# Nanobody design against an HxlR family transcriptional regulator

The target is a bacterial transcriptional regulator of the HxlR family.

Target sequence: MKPTSKTNKENLKPCPRTLCPVATTLELISGKWKGIILYHLFTGDKRFSELKTLIEGVTHRSLTLQLRELEADGLITRTVFPVIPPHVEYALSPLGRTMEPIINAMYDWGVAYNTRQVDNMPTVQGNQ

Starting nanobody, numbered sequentially rather than by an antibody scheme: EVQLVESGGGLVQAGGSLRLSCVASGIIVSIAVLAWYRQPPGNERDWVATILGDITAYADSVKGRFTVSRDNAKNTLYLQMNSLEPEDTATYYCWDDKYKIWGQGTLVTVSS

Predicted structure:
């Protein structure tokens, strides 16, 4: 038996010419750190210093910029607590909460890729 | 002109069920990012659930018990609450992410 007609328009749709929805999602989590930031926020609200500690290799400037972009895109919220000294926490927004299946799928695929049966395989990360 | 109106709150015994409604005006429910929050007495508002198209997300405390849904023809968001516990007692609010607006809230009281 040979599936000569696999067209399943309800299940797989071609991308529009102007903007593919896959590209929309990629742009929202673009950059080296945004997906990782979201991943760590699923376990609870975090301070800047906690995120910086959790994310090996991120600079203060890069973390600041990507948190700002995530906030501007509506995926996280930033709360300033009026105490002395003041502290800031980041949390997932209601919209950001809906990203969890995507981020978990990325994590699971990455684990499988990193542990597949090959010697000396480079990481999926590219040089930027 | 942009408005969210919650209804369906009330008194229910533990283990019971209740369905809340949020009727939207000036917002197209089928394409909106809409959420339910709740504010227990004397506490801050806590996120409960979000709907974006067919994608739903839930707070851990309500997973498996609460279901968010919508009726696009009625432009209405629903929250079906099952297996209610006294800790679910709160004023429930719907929220729209685009306009950053709240409804007036509907009170749910779960008695033991």
């Amino acid at each position: 038996m040979k599936p000569t007609s696999k067209t399943n328009k309800e299940n797989l749709k071609p991308c529009p010419r102007t903007l593919c929805p896959v590209a929309t999602t990629l742009e929202l989590i673009s950059g080296k750190w945004k997906g990782i930031i979201l991943y760590h926020l699923f376990t609870g609200d975090k301070r800047f210093s906690e995120l910086k500690t959790l994310i090996e290799g991120v600079t203060h400037r890069s973390l600041t910029l990507q948190l700002r972009e995530l906030e501007a895109d509506g995926l996280i919220t930033r709360t300033v607590f009026p105490v002395i000294p003041p502290h800031v926490e980041y949390a997932l927004s209601p919209l950001g909460r809906t990203m969890e299946p995507i981020i978990n799928a990325m994590y699971d695929w990455g684990v499988a890729y990193n542990t597949r049966q090959v010697d000396n395989m480079p990481t999926v990360q590219g040089n930027q | 002109e942009v408005q969210l109106v919650e209804s369906g709150g009330g008194l229910v015994q533990a283990g019971g069920s209740l369905r809340l409604s949020c009727v939207a005006s000036g917002i197209i429910v089928s394409i909106a990012v809409l959420a339910w929050y709740r504010q227990p007495p004397g506490n801050e508002r806590d996120w409960v659930a979000t709907i974006l198209g067919d994608i739903t997300a839930y707070a851990d405390s309500v997973k498996g018990r609460f279901t968010v849904s919508r009726d696009n023809a009625k432009n209405t968001l629903y929250l079906q609450m099952n297996s209610l516990e006294p800790e679910d007692t709160a004023t429930y609010y719907c929220w729209d992410d685009k306009y950053k607006i709240w409804g007036q809230g509907t009170l749910v009281t779960v008695s033991s």

All structures and binding outcomes here come from a structure prediction model, and none has been measured experimentally.

## Contacts around the target's Pro94

The first candidate has serine in place of both Ala35 (CDR1) and Thr50 (CDR2). Ala35 rests against the target's Pro94, while Thr50 hydrogen-bonds to that proline's backbone and touches both it and the target's Thr98. The pair is predicted to destabilize the complex. Both serines only graze the target, the hydrogen bond is gone, and framework Tyr37 leaves Pro94. Despite new contacts from the binder's Val33 and Ile55, the proline ring probably loses some nonpolar cover.

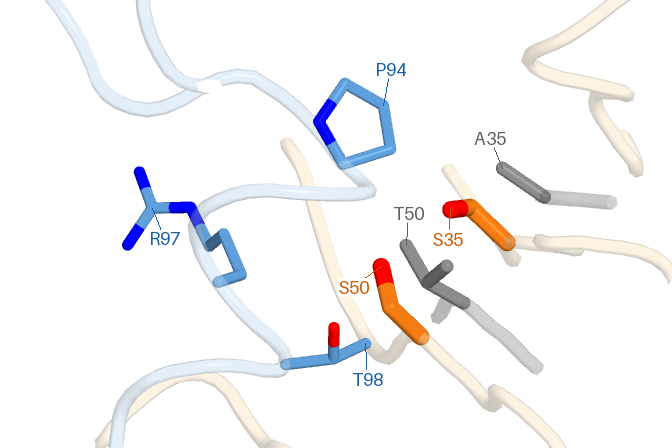
Serines in place of Thr50 and Ala35 near the target's Pro94, Arg97 and Thr98, with old side chains gray, new ones orange and target residues blue. In every panel, a dashed line is a polar contact in that particular model; only those that persist from model to model count as bonds in the text.

The next candidate puts isoleucine in place of Val33, a CDR1 residue touching the target's Leu95, and valine in place of Thr50. By the model, it is less likely to bind than the start. Ile33 also reaches Pro94, and Val50 meets the target's Pro94, Arg97 and Thr98, but the hydrogen bond and Ala35's contact disappear. Both Thr50 replacements lose that bond, suggesting it matters, though neither is tested alone.

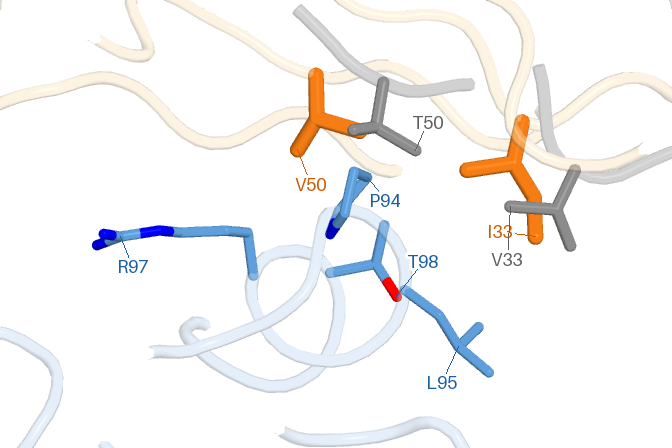
Valine in place of Thr50 and isoleucine in place of Val33, with the target's Pro94, Leu95, Arg97 and Thr98.

## CDR2 and the target's Thr98

With the starting sequence still the working design, arginine in place of Ile55 (CDR2) is paired with glutamate in place of Asp97 (CDR3). Ile55 lies against the target's Thr98, and Asp97 just brushes the target's Leu95. Binding becomes far less likely, by the model, which finds no reliable placement for the nanobody. Either longer, charged side chain could be responsible.

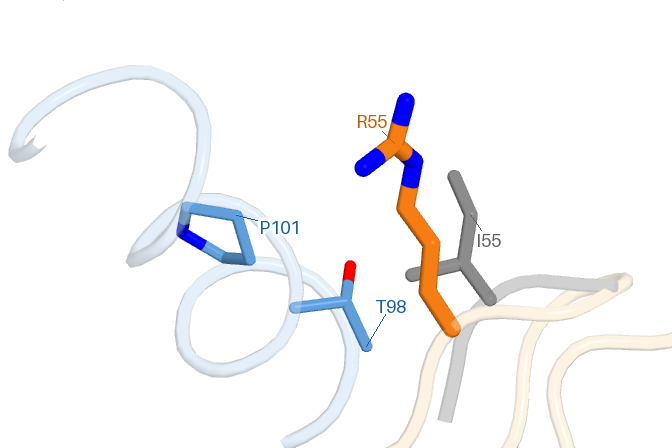
Arginine in place of Ile55, with the target's Thr98 and Pro101.

Serine in place of Ile55 alters the same Thr98 contact on its own. This is predicted to destabilize the complex severely, and the binding arrangement is again uncertain. Isoleucine probably supplies a hydrophobic surface that a small polar residue cannot.

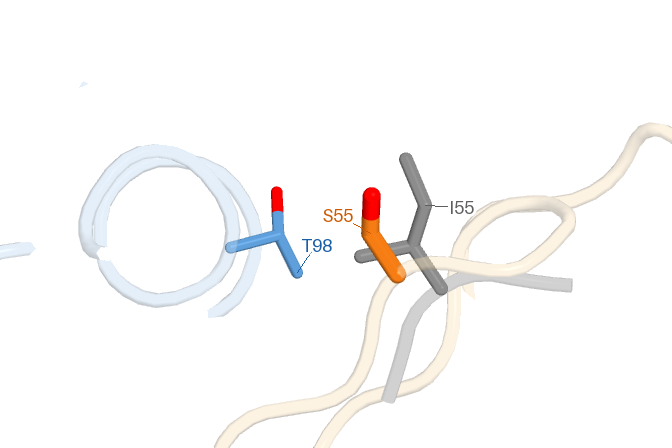
Serine in place of Ile55, beside the target's Thr98.

Further along CDR2, Ala57 touches the target's Arg97 and Thr98. Valine in place of Ala57 is predicted to stabilize the complex. It keeps both contacts and adds the target's Pro101, so its extra methyl groups appear to fill spare room along this helix. This candidate becomes the working design.

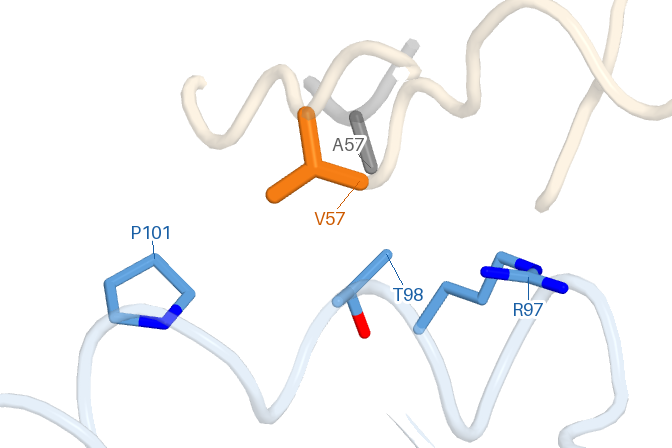
Valine in place of Ala57, with the target's Arg97, Thr98 and Pro101.

## CDR3 and CDR1 beside the target's Pro94

In the working design, the binder's Asp97 skims the target's Pro94 and Leu95. With valine in place of Asp97, the nanobody is less likely to bind, by the model. Valine sits more firmly against Pro94 but no longer reaches Leu95. This spot may suit a short polar group better than added hydrophobic surface.

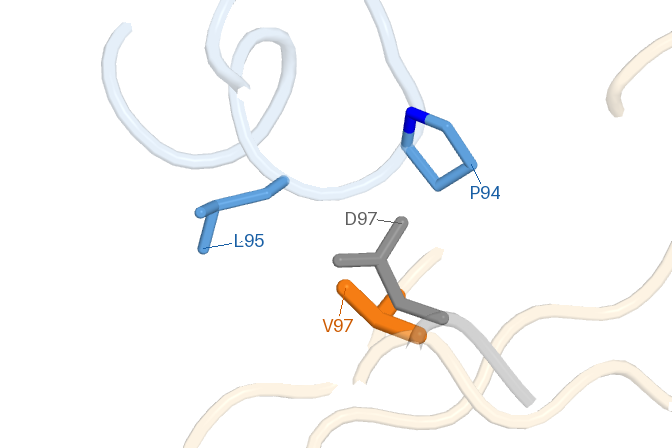
Valine in place of Asp97, with the target's Pro94 and Leu95.

Another candidate combines isoleucine in place of that Asp97 with tryptophan in place of Ala35, which abuts the target's Pro94. The predicted destabilization is large, and no dependable pose emerges. Tryptophan may not fit where a methyl group already meets the target, but its effect cannot be separated from the isoleucine's.

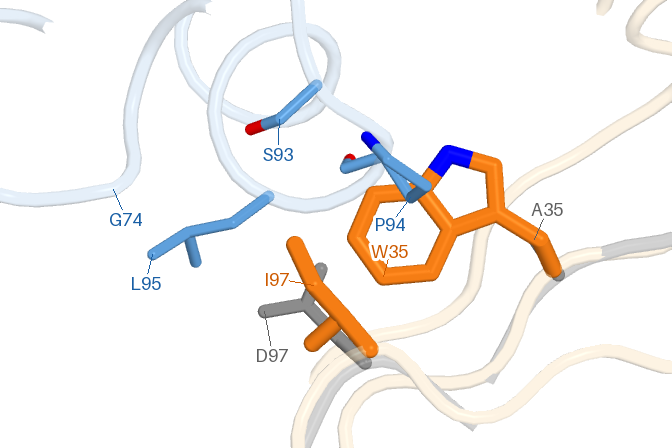
Tryptophan in place of Ala35 and isoleucine in place of Asp97, overlaid on the earlier pose near the target's Gly74, Ser93, Pro94 and Leu95.

## CDR2 along the target helix

Leu52 in CDR2 leans on the target's Thr98. Tyrosine in place of Leu52 is predicted to destabilize the complex. The ring keeps that contact and reaches the target's Leu95, while the binder's Val33 and Asp97 settle against Pro94. These added contacts do not explain the result.

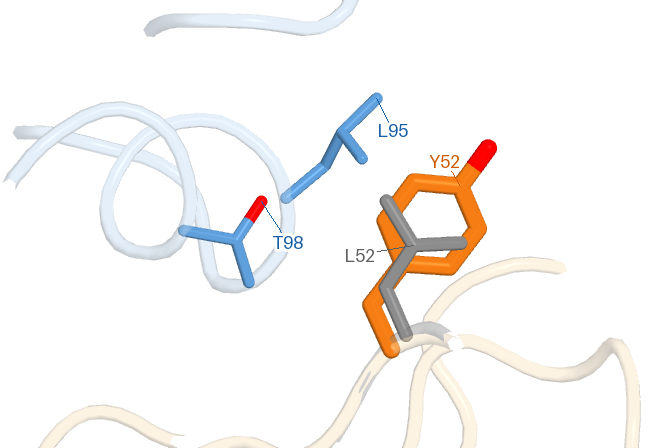
Tyrosine in place of Leu52, with the target's Leu95 and Thr98.

Leucine in place of Val57 enlarges the side chain that spans the target's Arg97, Thr98 and Pro101. By the model, this candidate is much less likely to bind, and its position on the target is unresolved. The room that accommodates valine is probably too shallow for leucine.

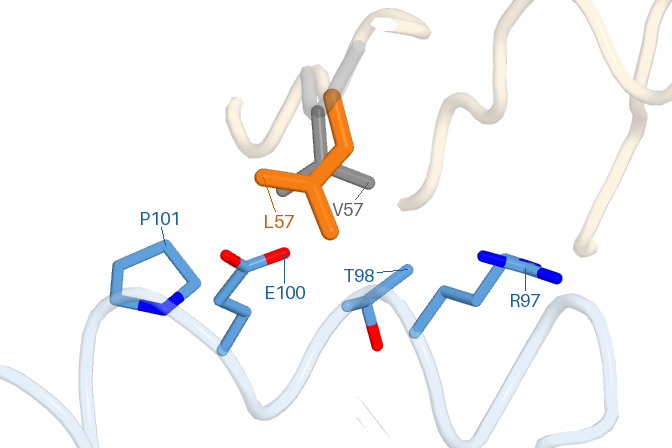
Leucine in place of Val57, with the target's Arg97, Thr98, Glu100 and Pro101.

## Loop residues outside the contact surface

Threonine in place of Ile28 (CDR1) comes with aspartate in place of Lys98 (CDR3). Neither original residue touches the target consistently. Together the mutations are predicted to stabilize the complex. The new residues make no lasting contact either, but the binder's Asp97 now rests against the target's Pro94 and hydrogen-bonds to the backbone of its Leu95. Reversing the charge next to Asp97 may reposition CDR3, although neither mutation can be credited alone. Both join Val57 in the working design.

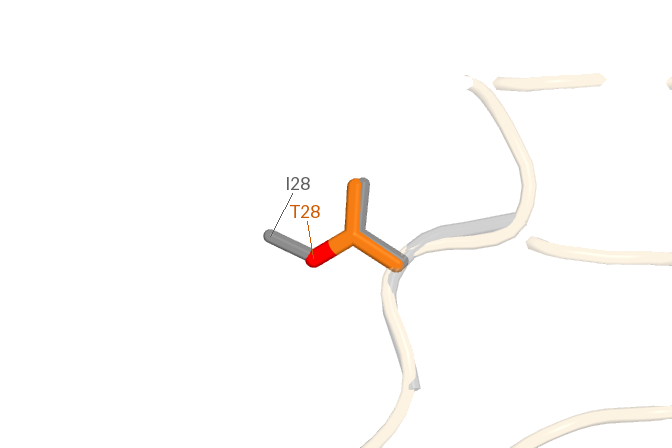
Threonine in place of Ile28, with the old binder overlaid on the new pose and no target residue close enough to draw.

## CDR2 and CDR3 at either side of the contact patch

The next candidate carries serine in place of Val57, which covers the target's Arg97, Thr98 and Pro101, and glutamate in place of Asp97, which holds the new hydrogen bond. It is predicted to destabilize the complex greatly. Ser57 touches Arg97 and hydrogen-bonds to its backbone but gives up Thr98 and Pro101. Glu97 keeps the Pro94 contact without the bond to Leu95, perhaps because it is one carbon too long.

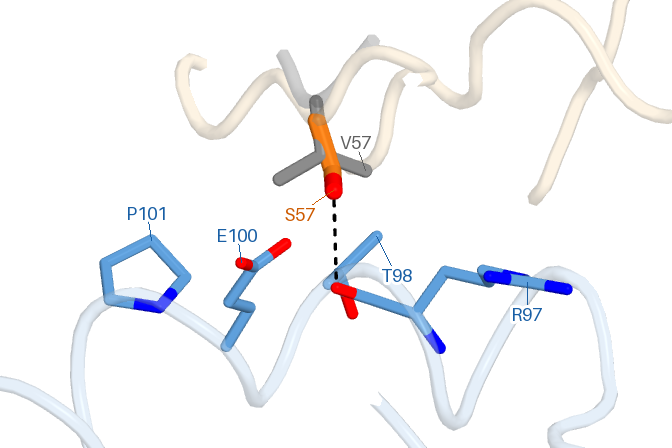
Serine in place of Val57 in the double mutant, with the target's Arg97, Thr98, Glu100 and Pro101.

Serine in place of Val57 is then tried alone, at the same stretch of helix. Binding is less likely than for the working design, by the model, though the drop is smaller than for the pair. Serine again engages only the target's Arg97, and its hydrogen bond apparently cannot repay the lost nonpolar contact. The comparison suggests that Glu97 adds a cost of its own.

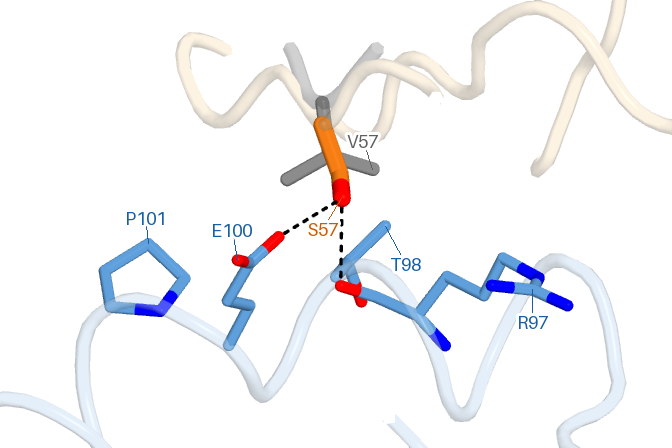
Serine in place of Val57 alone, with the target's Arg97, Thr98, Glu100 and Pro101.

Isoleucine in place of Leu52 changes only the branching of a side chain that meets the target's Thr98. The model predicts a strong destabilization. Ile52 still touches Thr98, but the nanobody shifts on the target. Shape may therefore matter here as well as hydrophobicity.

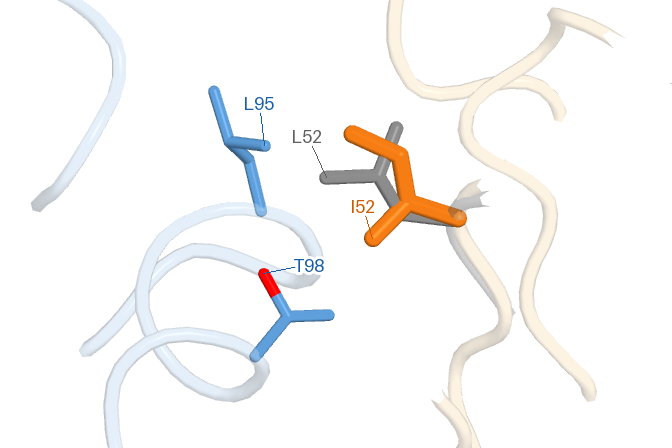
Isoleucine in place of Leu52, with the target's Leu95 and Thr98.

Glutamine in place of Leu52, at that Thr98 contact, is combined with tryptophan in place of Asp97, the hydrogen-bond partner of the target's Leu95. This candidate is far less likely to bind, by the model. Gln52 stays on Thr98, and Trp97 spreads over the target's Gly74, Ser93, Pro94 and Leu95, but the hydrogen bond and Ala35's contact with Pro94 are lost. The large ring may disturb the close fit, though the glutamine could also contribute.

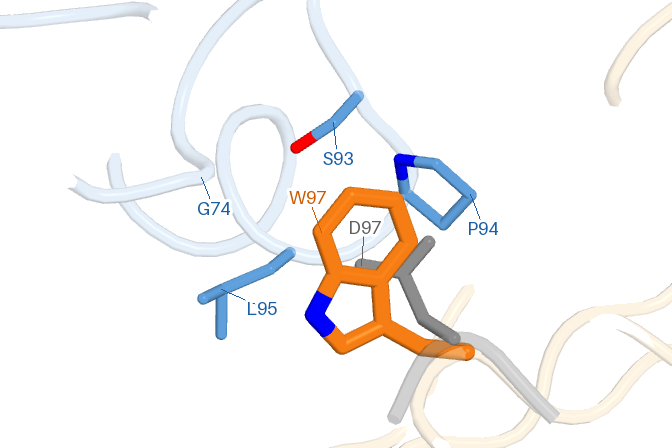
Tryptophan in place of Asp97, with the target's Gly74, Ser93, Pro94 and Leu95.

A single mutation, isoleucine in place of Asp97, follows at the same contact with the target's Pro94 and Leu95. It is predicted to destabilize the complex by a wide margin. Isoleucine touches both residues without a hydrogen bond. Framework Trp47 gains Pro94, but the binder's Ala35 and Trp95 lose it, and Val33 leaves Leu95. Aspartate seems to help seat its neighbors in a way that a hydrophobic side chain does not.

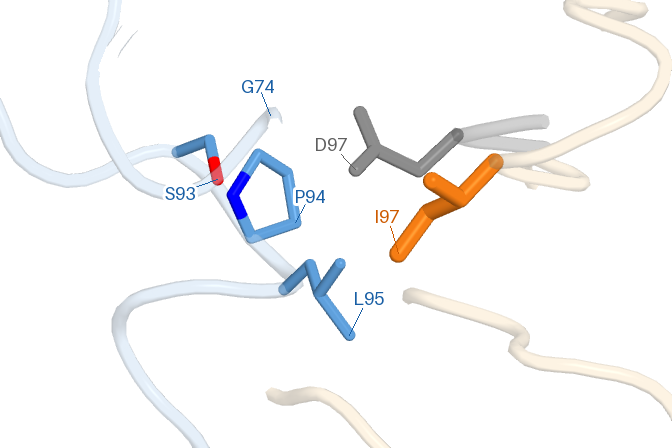
Isoleucine in place of Asp97, with the target's Gly74, Ser93, Pro94 and Leu95.

## Nonpolar contacts from CDR1 and CDR2

Glycine in place of Ala35 and valine in place of Leu52 shorten the side chains facing the target's Pro94 and Thr98, respectively. By the model, binding is much less likely, and no convincing complex forms. Trimming both may leave gaps, but their separate effects are unknown.

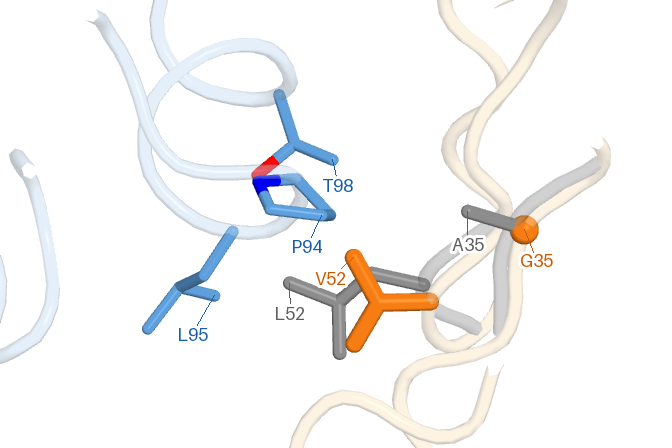
Valine in place of Leu52 and glycine in place of Ala35, overlaid on the earlier pose with the target's Pro94, Leu95 and Thr98.

Glutamate in place of Ile55 puts a charge where the binder meets the target's Thr98. A large destabilization is predicted, with no trustworthy pose. As with serine here, the loss of hydrophobic contact is a plausible cause.

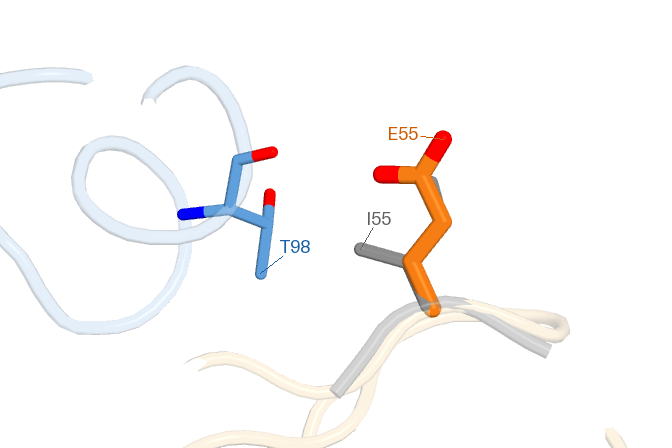
Glutamate in place of Ile55, overlaid on the earlier pose beside the target's Thr98.

Glutamate in place of Ile55 is also paired with threonine in place of Val57, altering the contacts with the target's Arg97, Thr98 and Pro101. The candidate is far less likely to bind, by the model, which cannot place it with confidence. Glu55 alone has a similar effect, so little can be inferred about Thr57.

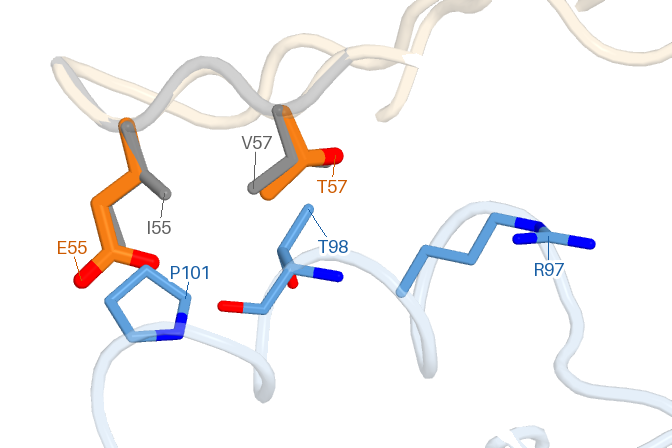
Threonine in place of Val57 and glutamate in place of Ile55, overlaid on the earlier pose with the target's Arg97, Thr98 and Pro101.

## The resulting interface

The best design carries valine in place of Ala57, threonine in place of Ile28 and aspartate in place of Lys98. By the model, it is far more likely to bind than the start, with moderate confidence in the predicted interface.

Final sequence: EVQLVESGGGLVQAGGSLRLSCVASGITVSIAVLAWYRQPPGNERDWVATILGDITVYADSVKGRFTVSRDNAKNTLYLQMNSLEPEDTATYYCWDDDYKIWGQGTLVTVSS

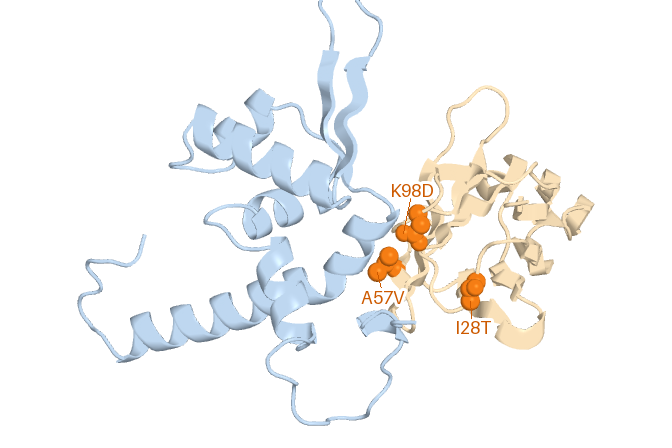
The whole final complex, with the target pale blue, the binder pale orange and side chains that differ from the start as orange spheres.

The predictions favor a close, largely nonpolar fit to the target's helix from Pro94 to Pro101. The binder's Val33, Ala35, Tyr37 and Trp95 surround Pro94, and its Trp47 meets the target's Arg97. Two short polar residues anchor this patch: the binder's Thr50 hydrogen-bonds to the backbone of the target's Pro94, and its Asp97 to that of Leu95. The binder's Thr28 and Asp98 are favored as a pair, probably through an indirect effect.

Around the target's Thr98, the predictions favor hydrophobic CDR2 side chains of particular shapes: leucine at 52, isoleucine at 55 and valine at 57, which also reaches Pro101. They disfavor polar or charged residues at binder position 55, serine or leucine at 57, tyrosine or isoleucine at 52, and longer or hydrophobic replacements for Asp97. On weaker evidence, from paired mutations only, they also favor leaving Ala35 and Thr50 unchanged.